The target is a DUF4128 domain-containing protein from Enterobacterales, possibly a single domain of it. Its site is a mostly helical surface with loops at the edge, mixing nonpolar and charged side chains.

Target sequence: MIPDITTALEAMLGLWADSEGVPVAWDNIQFDPPGDGLYLISHDMPAQPYSIDMAGGCRVYPGVYQVTVVAPAGGGKSQARALARLVAGLFPENQEIPGDGFTAWVTSPPAIFSGIPDGVSYSIPVSINYRADISA

The starting design, an 84-residue minibinder: RSKPEQVIEARELMRYLLNKFGPNPSAESIARIWLRLNQAYFPEVDFDYEDYLRDAREMVASGLSVEEILEVLVKGFEEEVNRQ

Predicted starting complex, target first:
Amino acid sequence: MIPDITTALEAMLGLWADSEGVPVAWDNIQFDPPGDGLYLISHDMPAQPYSIDMAGGCRVYPGVYQVTVVAPAGGGKSQARALARLVAGLFPENQEIPGDGFTAWVTSPPAIFSGIPDGVSYSIPVSINYRADISA
Amino acid sequence: RSKPEQVIEARELMRYLLNKFGPNPSAESIARIWLRLNQAYFPEVDFDYEDYLRDAREMVASGLSVEEILEVLVKGFEEEVNRQ
């Protein structure tokens, strides 16, 4: 089977973000950024799968889930930094990510990168390394 | 981040999140915001949701404004910062 890890990641982020009232920009979904508010950008980057045994009994599906915290320029830097901490806290190392017929997990501490100003916004990428091991 | 910067960050996000639920956030929303901020900044500390919920219910029952609630949450956060 090919695990749908993206759906599992986005379900976890989405339930959490909805409970906080923070909108999320999902891939391939029209999104109107709030003028004065914080929001998240969800971007999954699956990596090349590989086998870890000679008999083909276990396949690894690794990747990087990037959640970018976006705040309006000129005022939201502290809010964005705290929200990035909360996002990282949703995906601590060893956090399980349950999916349909599989469980992925976070393989290293989340990385919170330096904020990136762009004239109209301030963005903080949070990168989350994950993998699922699938028995053949 | 330095201790004063952490308090500023937490205050600003708590203010933002509390106001997202309007002028009368529920005790459950207050407790969740409070718990999540403390857990994110102090992951080795075992925080008890039920303690936060009890205190949040008292604040709501007392009719505190969002700004008054915020000051209680920030004071608790700052005390934890200073224990580290």

Every structure and outcome here is a computed prediction, and none has been confirmed by experiment. Each variant makes its swaps in the binder, working from the best design so far.

## Glu9 and Arg32

What happens with Glu9Leu and Arg32Lys? Glu9 lies against the target's Ser78 and Arg81, while Arg32 hydrogen-bonds to the backbone of target Ser19 and forms a salt bridge with target Glu20.

By the model, this variant is far less likely to bind, and it has no reliable placement. Leucine removes an acid near an arginine, and lysine keeps its charge but offers fewer hydrogen bonds; either could matter.

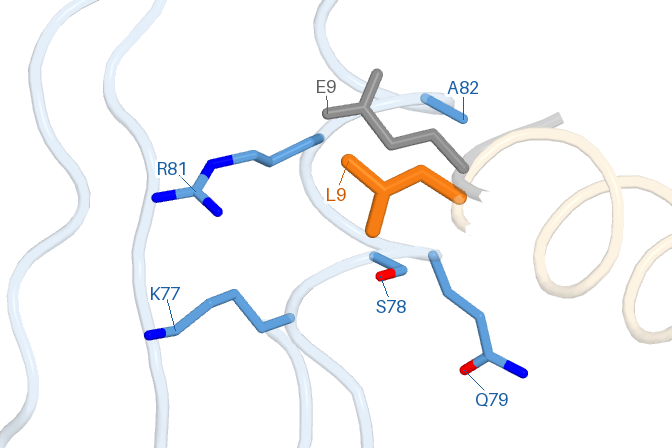
Glu9Leu laid onto the earlier pose near target Ser78 and Arg81, with the old side chain gray, the new one orange and target residues blue. Here and below, any dashes link polar atoms that lie close in one sampled model; a bond that most other predictions lack is treated as absent in the text.

## Gln6 and Ile8

Gln6 only grazes the target's Arg85, as Ile8 does the target's Ser78. How much do Gln6Tyr and Ile8Val change?

Together they are expected to enhance affinity greatly, and both are carried forward. Tyr6 rests on target Arg85 and hydrogen-bonds to it, while Val8 stays marginal. An aromatic ring with a hydroxyl suits arginine, which may explain the gain, though neither swap is tested alone.

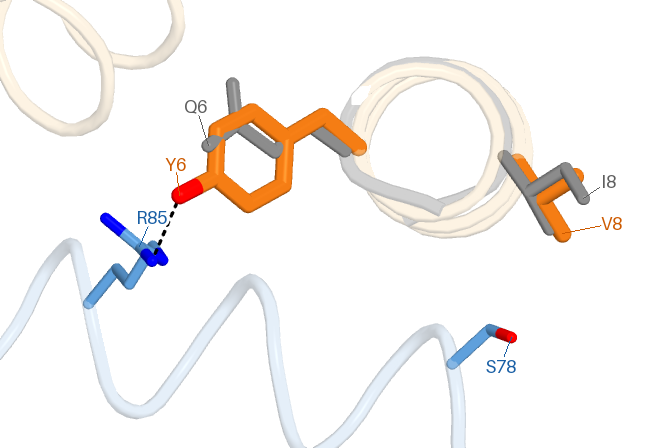
Gln6Tyr and Ile8Val with target Ser78 and Arg85.

## Arg1 and Phe21

Arg1, in the binder's opening loop, sits against the target's Arg81, and Phe21 now just brushes target Ser19. What follows from Arg1Ser and Phe21Gln?

The model finds this variant more likely to bind, making it the best design so far. Neither new residue keeps a steady contact, but Glu9 gains a salt bridge to target Arg81, and Glu12 a backbone hydrogen bond to target Gln79. Removing a positive charge beside that arginine plausibly relieves repulsion.

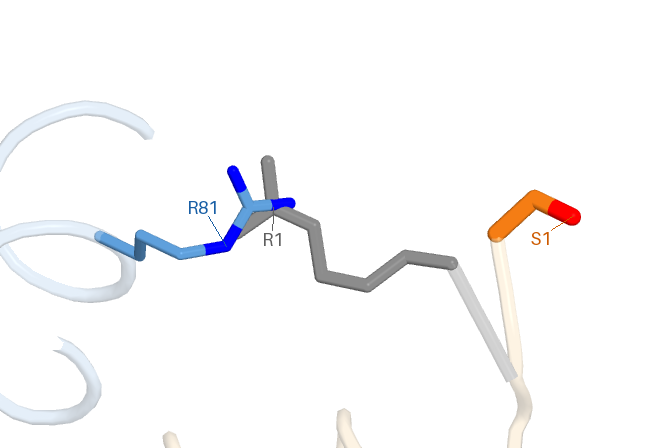
Arg1Ser with target Arg81.

## Gln21 and Arg32

Where do Gln21Asn and Arg32Gln lead? Gln21 has no lasting partner, whereas Arg32, on the binder's second helix, engages the target's Ser19 and Glu20.

The pair is expected to reduce affinity and is dropped. Asn21 stays unengaged. Gln32 hydrogen-bonds to both target residues but cannot form a salt bridge, and Leu17 loses touch with target Glu20. The missing charge is a likely cause.

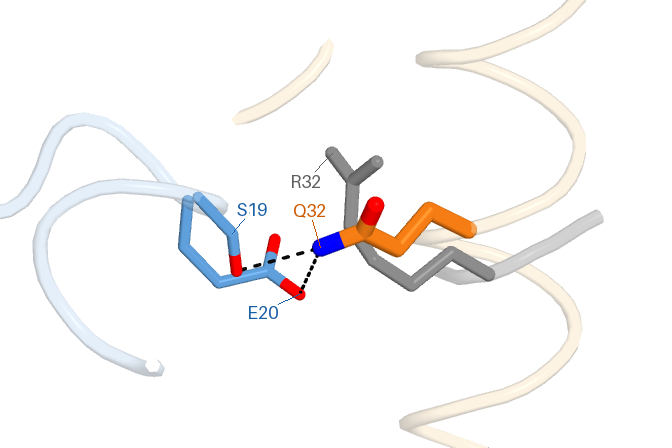
Arg32Gln with target Ser19 and Glu20.

## Leu13 and Gln21

Leu13 nestles against the target's Ala82, Leu83 and Leu86, and Gln21 remains free. What do two aromatic rings, Leu13Trp and Gln21Tyr, bring?

Binding becomes far less likely, by the model. Trp13 keeps those partners and adds target Val22, while Tyr21 skims target Ser19 and Glu20. Yet Glu9 loses its salt bridge, and Lys20 its packing against target Gly21. The added bulk may shift the first helix, so touching more residues need not mean fitting better.

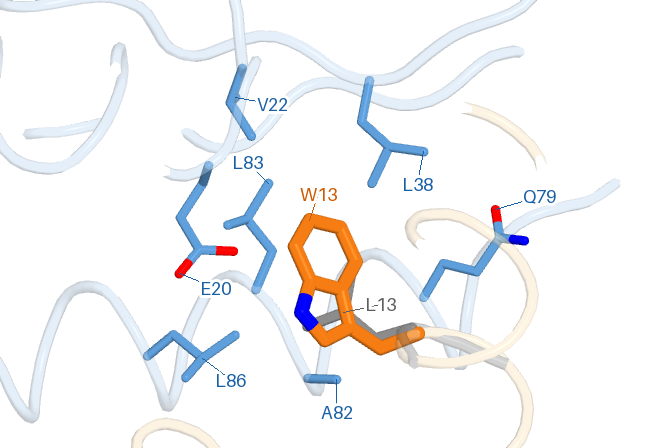
Leu13Trp among target Val22, Ala82, Leu83 and Leu86.

## Glu12 and Ala40

How does the design respond to Glu12Arg and Ala40Leu? Glu12 meets the target's Ser78 and Gln79, and Ala40 lies against the target's Arg85 and Leu86.

A large reduction in affinity is expected, and the model cannot place the binder with confidence. Reversing a charge may be costly on a surface bearing arginines, or leucine may need more room than alanine's methyl group occupies.

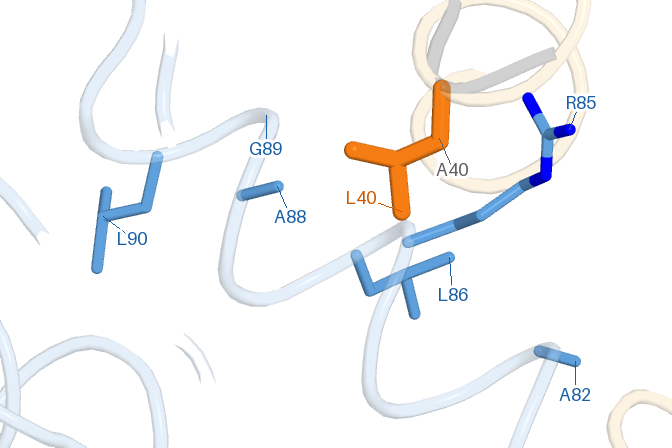
Ala40Leu laid onto the earlier pose, near target Arg85, Leu86 and Gly89.

## Tyr6 and Leu37

Tyr6 hydrogen-bonds to the target's Arg85, and Leu37 leans on target Leu86. What comes of Tyr6Gln, which restores the starting residue, together with Leu37Met?

These swaps are expected to enhance affinity, and both enter the best design so far. Gln6 hardly reaches target Arg85, while Met37 keeps leucine's partner. Flexible methionine may fit that nonpolar surface better, but the contacts alone do not explain the gain. Tyrosine at position 6 is evidently dispensable here.

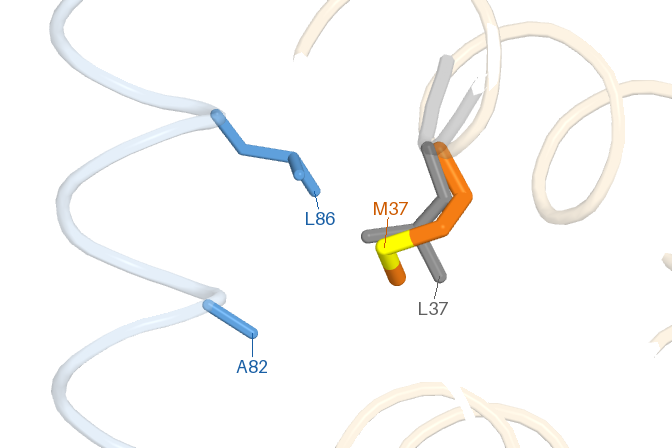
Leu37Met with target Ala82 and Leu86.

## Glu12 and Tyr41

What about two leucines, Glu12Leu and Tyr41Leu? Glu12 touches the target's Ser78 and Gln79, and Tyr41 rests on target Arg85.

The model rates this variant much less likely to bind. Leu12 retains only the backbone hydrogen bond, and Leu41 has no stable contact. Glu9 gains a salt bridge to target Arg85, but Tyr16 and Arg36 both lose contacts. Leucine may be a poor substitute for a flat ring against arginine, though position 12 could contribute too.

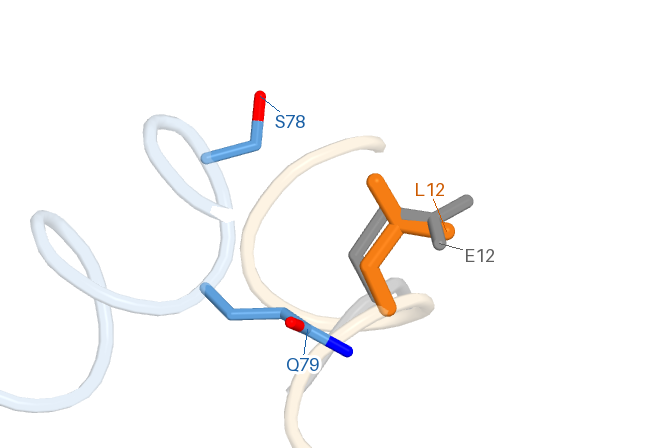
Glu12Leu with target Ser78 and Gln79.

## Glu12 and Ala40 again

Suppose Glu12, beside target Ser78 and Gln79, shrinks, while Ala40, against target Arg85 and Leu86, grows and turns polar. How do Glu12Ser and Ala40Gln fare?

They are expected to reduce affinity sharply, and no dependable arrangement of the complex emerges. No positive charge is added this time, so losing the glutamate or crowding position 40 may be harmful enough.

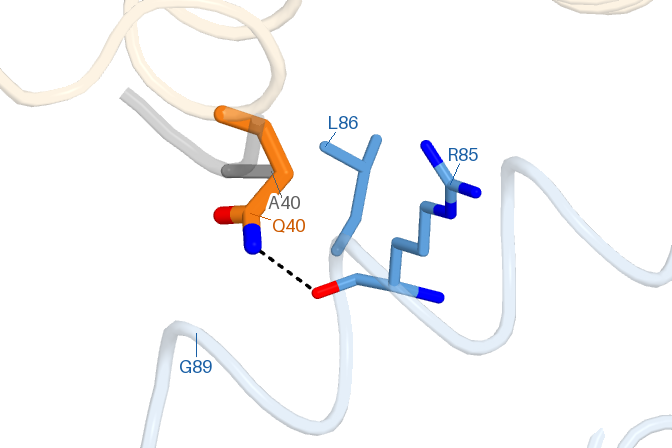
Ala40Gln with target Arg85, Leu86 and Gly89.

## Leu13 and Arg32

Leu13 covers the target's nonpolar patch of Ala82, Leu83 and Leu86, and Arg32 pairs with target Glu20. What is the effect of Leu13Val with Arg32Tyr?

This variant is less likely to bind, by the model. Val13 still reaches the whole patch, and Tyr32 lies against target Trp16 and Glu20 without a salt bridge. Gln21 and Arg36 find new contacts, while Tyr16 loses some packing and Arg36 its bond to target Ser19. The new contacts apparently cannot offset a lost charge and a shorter side chain.

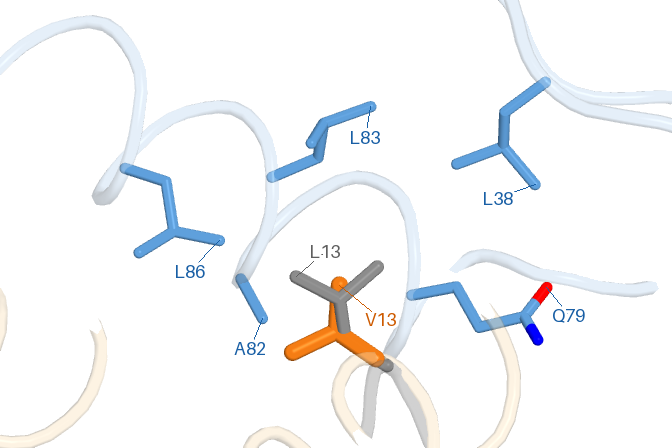
Leu13Val facing target Ala82, Leu83 and Leu86.

## Lys20 and Ala40

Do Lys20Arg and Ala40Thr make a difference? Lys20 touches the target's Gly21 and hydrogen-bonds to its backbone, and Ala40 abuts target Arg85 and Leu86.

They do, with reduced affinity expected. Arg20 keeps the hydrogen bond but not the packing, and Thr40 keeps alanine's partners. Glu9 gains a salt bridge to target Arg85, but Arg36 leaves the target's Ser19 and Glu20 for its Leu86. Branched threonine, one helical turn away, may disturb that arginine.

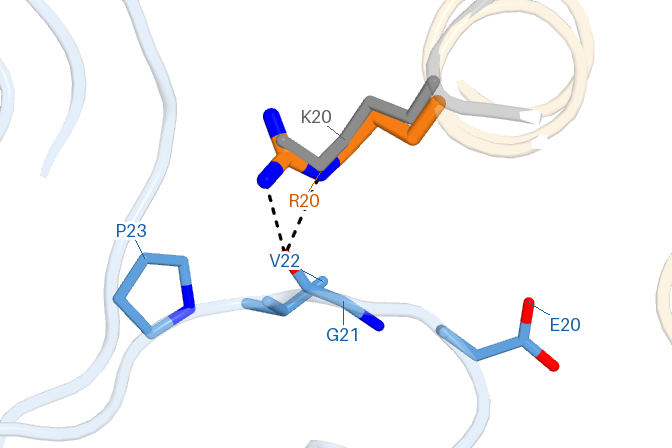
Lys20Arg with target Glu20, Gly21 and Val22.

## Arg32 and Ala40

Arg32 holds the target's Ser19 and Glu20, and Ala40 faces target Arg85 and Leu86. What if the second helix becomes more hydrophobic through Arg32Leu and Ala40Leu?

By the model, the result is far less likely to bind, and its position on the target is uncertain. Leucine cannot pair with an acid at position 32 and may be too large at 40.

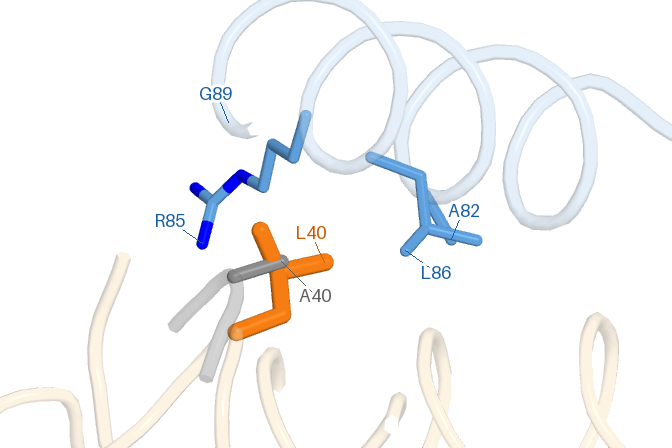
Ala40Leu with target Ala82, Arg85 and Leu86.

## Glu9 and Tyr41

How do two neutral polar residues, from Glu9Thr and Tyr41Gln, suit the target's arginines? Glu9 lies along target Ser78 and Arg81, and Tyr41 along target Arg85.

Expected affinity falls steeply, with no trustworthy geometry to inspect. Both positions also figure in earlier large losses, which suggests that these arginines favor an acid and a ring as neighbors.

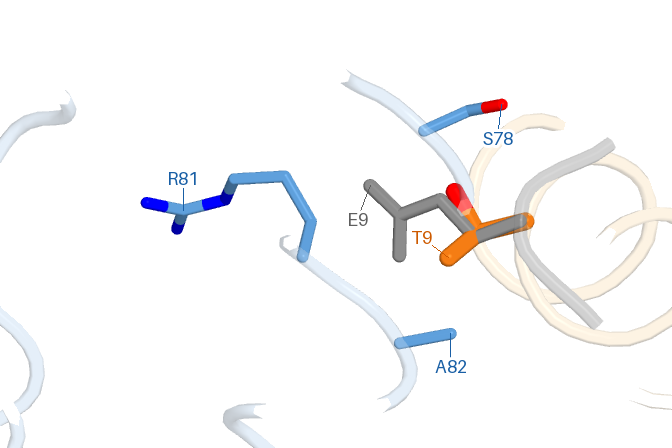
Glu9Thr with target Ser78, Arg81 and Ala82.

## Arg36 and Ala40

Arg36 hydrogen-bonds to the target's Ser19 and forms a salt bridge with its Glu20, while Ala40 adjoins target Arg85 and Leu86. What do Arg36Val and Ala40Leu do?

They make binding much less likely, according to the model, which settles on no clear complex. Valine cannot replace arginine's polar bonds, but every variant with Leu40 fares this badly, so the cost of losing Arg36 remains unclear.

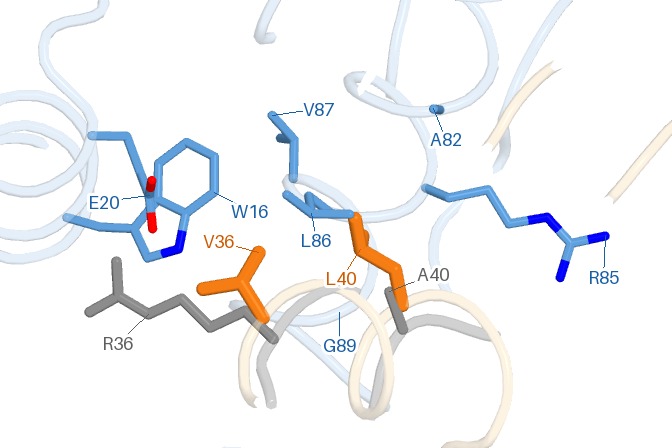
Ala40Leu and Arg36Val laid onto the earlier pose, near target Glu20, Arg85 and Leu86.

## Leu13 and Arg32 again

What should we expect from Leu13Ser and Arg32Met? Leu13 sits on the target's nonpolar patch, and Arg32 bonds to target Ser19 and Glu20.

The prediction is greatly reduced affinity, without a convincing docked structure. Small, polar serine probably leaves the patch poorly covered, and methionine has much of arginine's length but none of its charge.

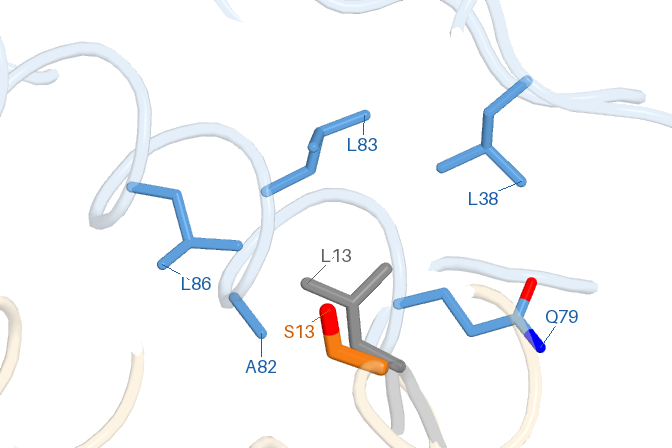
Leu13Ser facing target Ala82, Leu83 and Leu86.

## Tyr16 and Ala40

Tyr16 spans the target's Gly37, Leu38 and Gln79, hydrogen-bonding to that leucine's backbone, and Ala40 meets target Arg85 and Leu86. How do Tyr16Thr and Ala40Ser compare?

The model judges the variant less likely to bind. Thr16 hydrogen-bonds to target Gln79 but no longer reaches the loop, while Ser40 keeps alanine's contacts. Lys20 gains a salt bridge to target Asp36, and Glu12 trades its backbone hydrogen bond for packing. Losing tyrosine's reach is a plausible explanation.

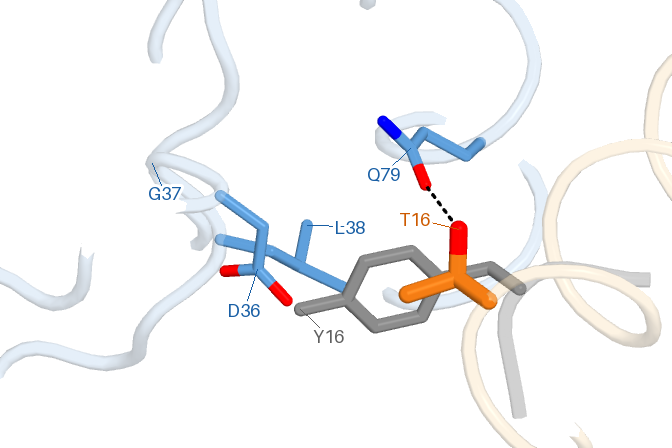
Tyr16Thr with target Gly37, Leu38 and Gln79.

## Gln6 and Leu13

Which way do Gln6Glu and Leu13Met move the design? Gln6 scarcely meets the target's Arg85, and Leu13 occupies the nonpolar patch.

Expected affinity is essentially unchanged, and the swaps are not kept. Glu6 forms a salt bridge with target Arg85, and Met13 covers the patch plus target Gln79. Elsewhere, hydrogen bonds are both gained and lost. Methionine seems an acceptable stand-in for leucine, although opposing effects could be cancelling.

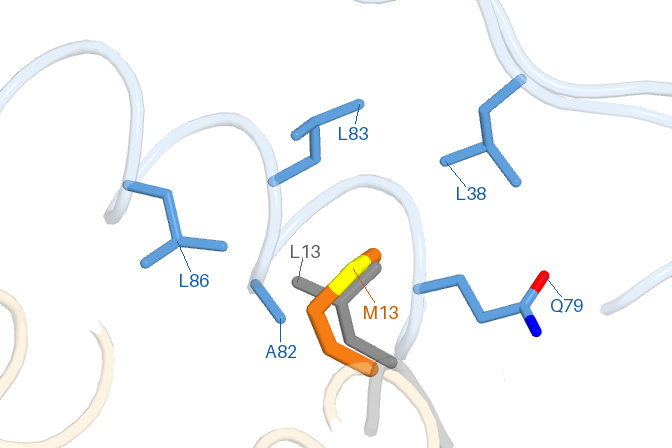
Leu13Met with target Gln79, Ala82, Leu83 and Leu86.

## Glu9 and Lys20

Glu9 contacts the target's Ser78 and Arg81, and farther along the same helix Lys20 reaches target Gly21. What results from Glu9Val and Lys20Thr?

The variant is far less likely to bind, by the model, and its placement is unresolved. Both new side chains are shorter, uncharged and branched near the backbone, so they may lose contacts and also destabilize the helix.

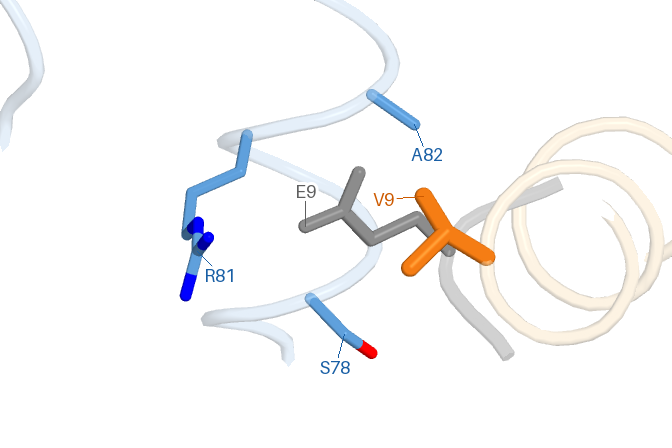
Glu9Val with target Ser78, Arg81 and Ala82.

## What the predictions favor

The best design overall carries Arg1Ser, Ile8Val, Phe21Gln and Leu37Met, and by the model it is far more likely to bind than the start.

Its sequence: SSKPEQVVEARELMRYLLNKQGPNPSAESIARIWLRMNQAYFPEVDFDYEDYLRDAREMVASGLSVEEILEVLVKGFEEEVNRQ

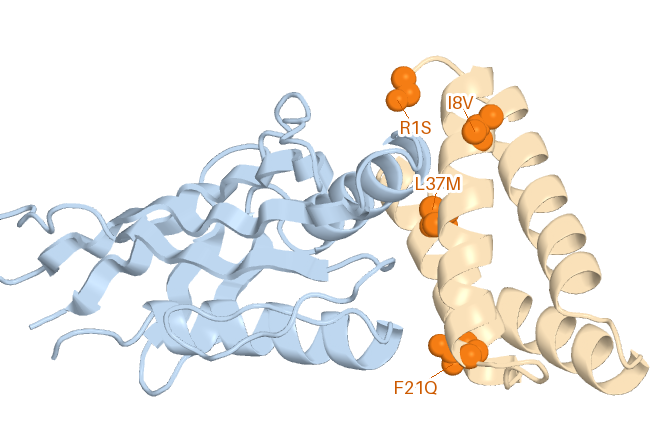
The whole final complex, with the target pale blue, the binder pale orange and side chains that differ from the start as orange spheres.

Because the swaps come in pairs, preferences at single positions are inferences. At the center, the predictions favor medium-sized nonpolar side chains: leucine or perhaps methionine at binder position 13, against target Ala82, Leu83 and Leu86, with Met37 alongside. Position 40 does best as alanine, since every variant that enlarges it fares worse.

Around that center, they favor matched charges and aromatic rings. The binder's Arg32 and Arg36 pair with target Glu20, which Leu17 also touches, and Lys20 bonds to the backbone of target Gly21. The binder's Glu9 and Glu12 face the target's stretch from Ser78 to Arg81. Tyr16 reaches the target's loop at Gly37 and Leu38, and Tyr41 rests on target Arg85.

The predictions argue against a positive charge beside target Arg81, a very bulky or small polar residue at binder position 13, crowding at position 40, and giving up the interface's glutamates, tyrosines or paired arginines.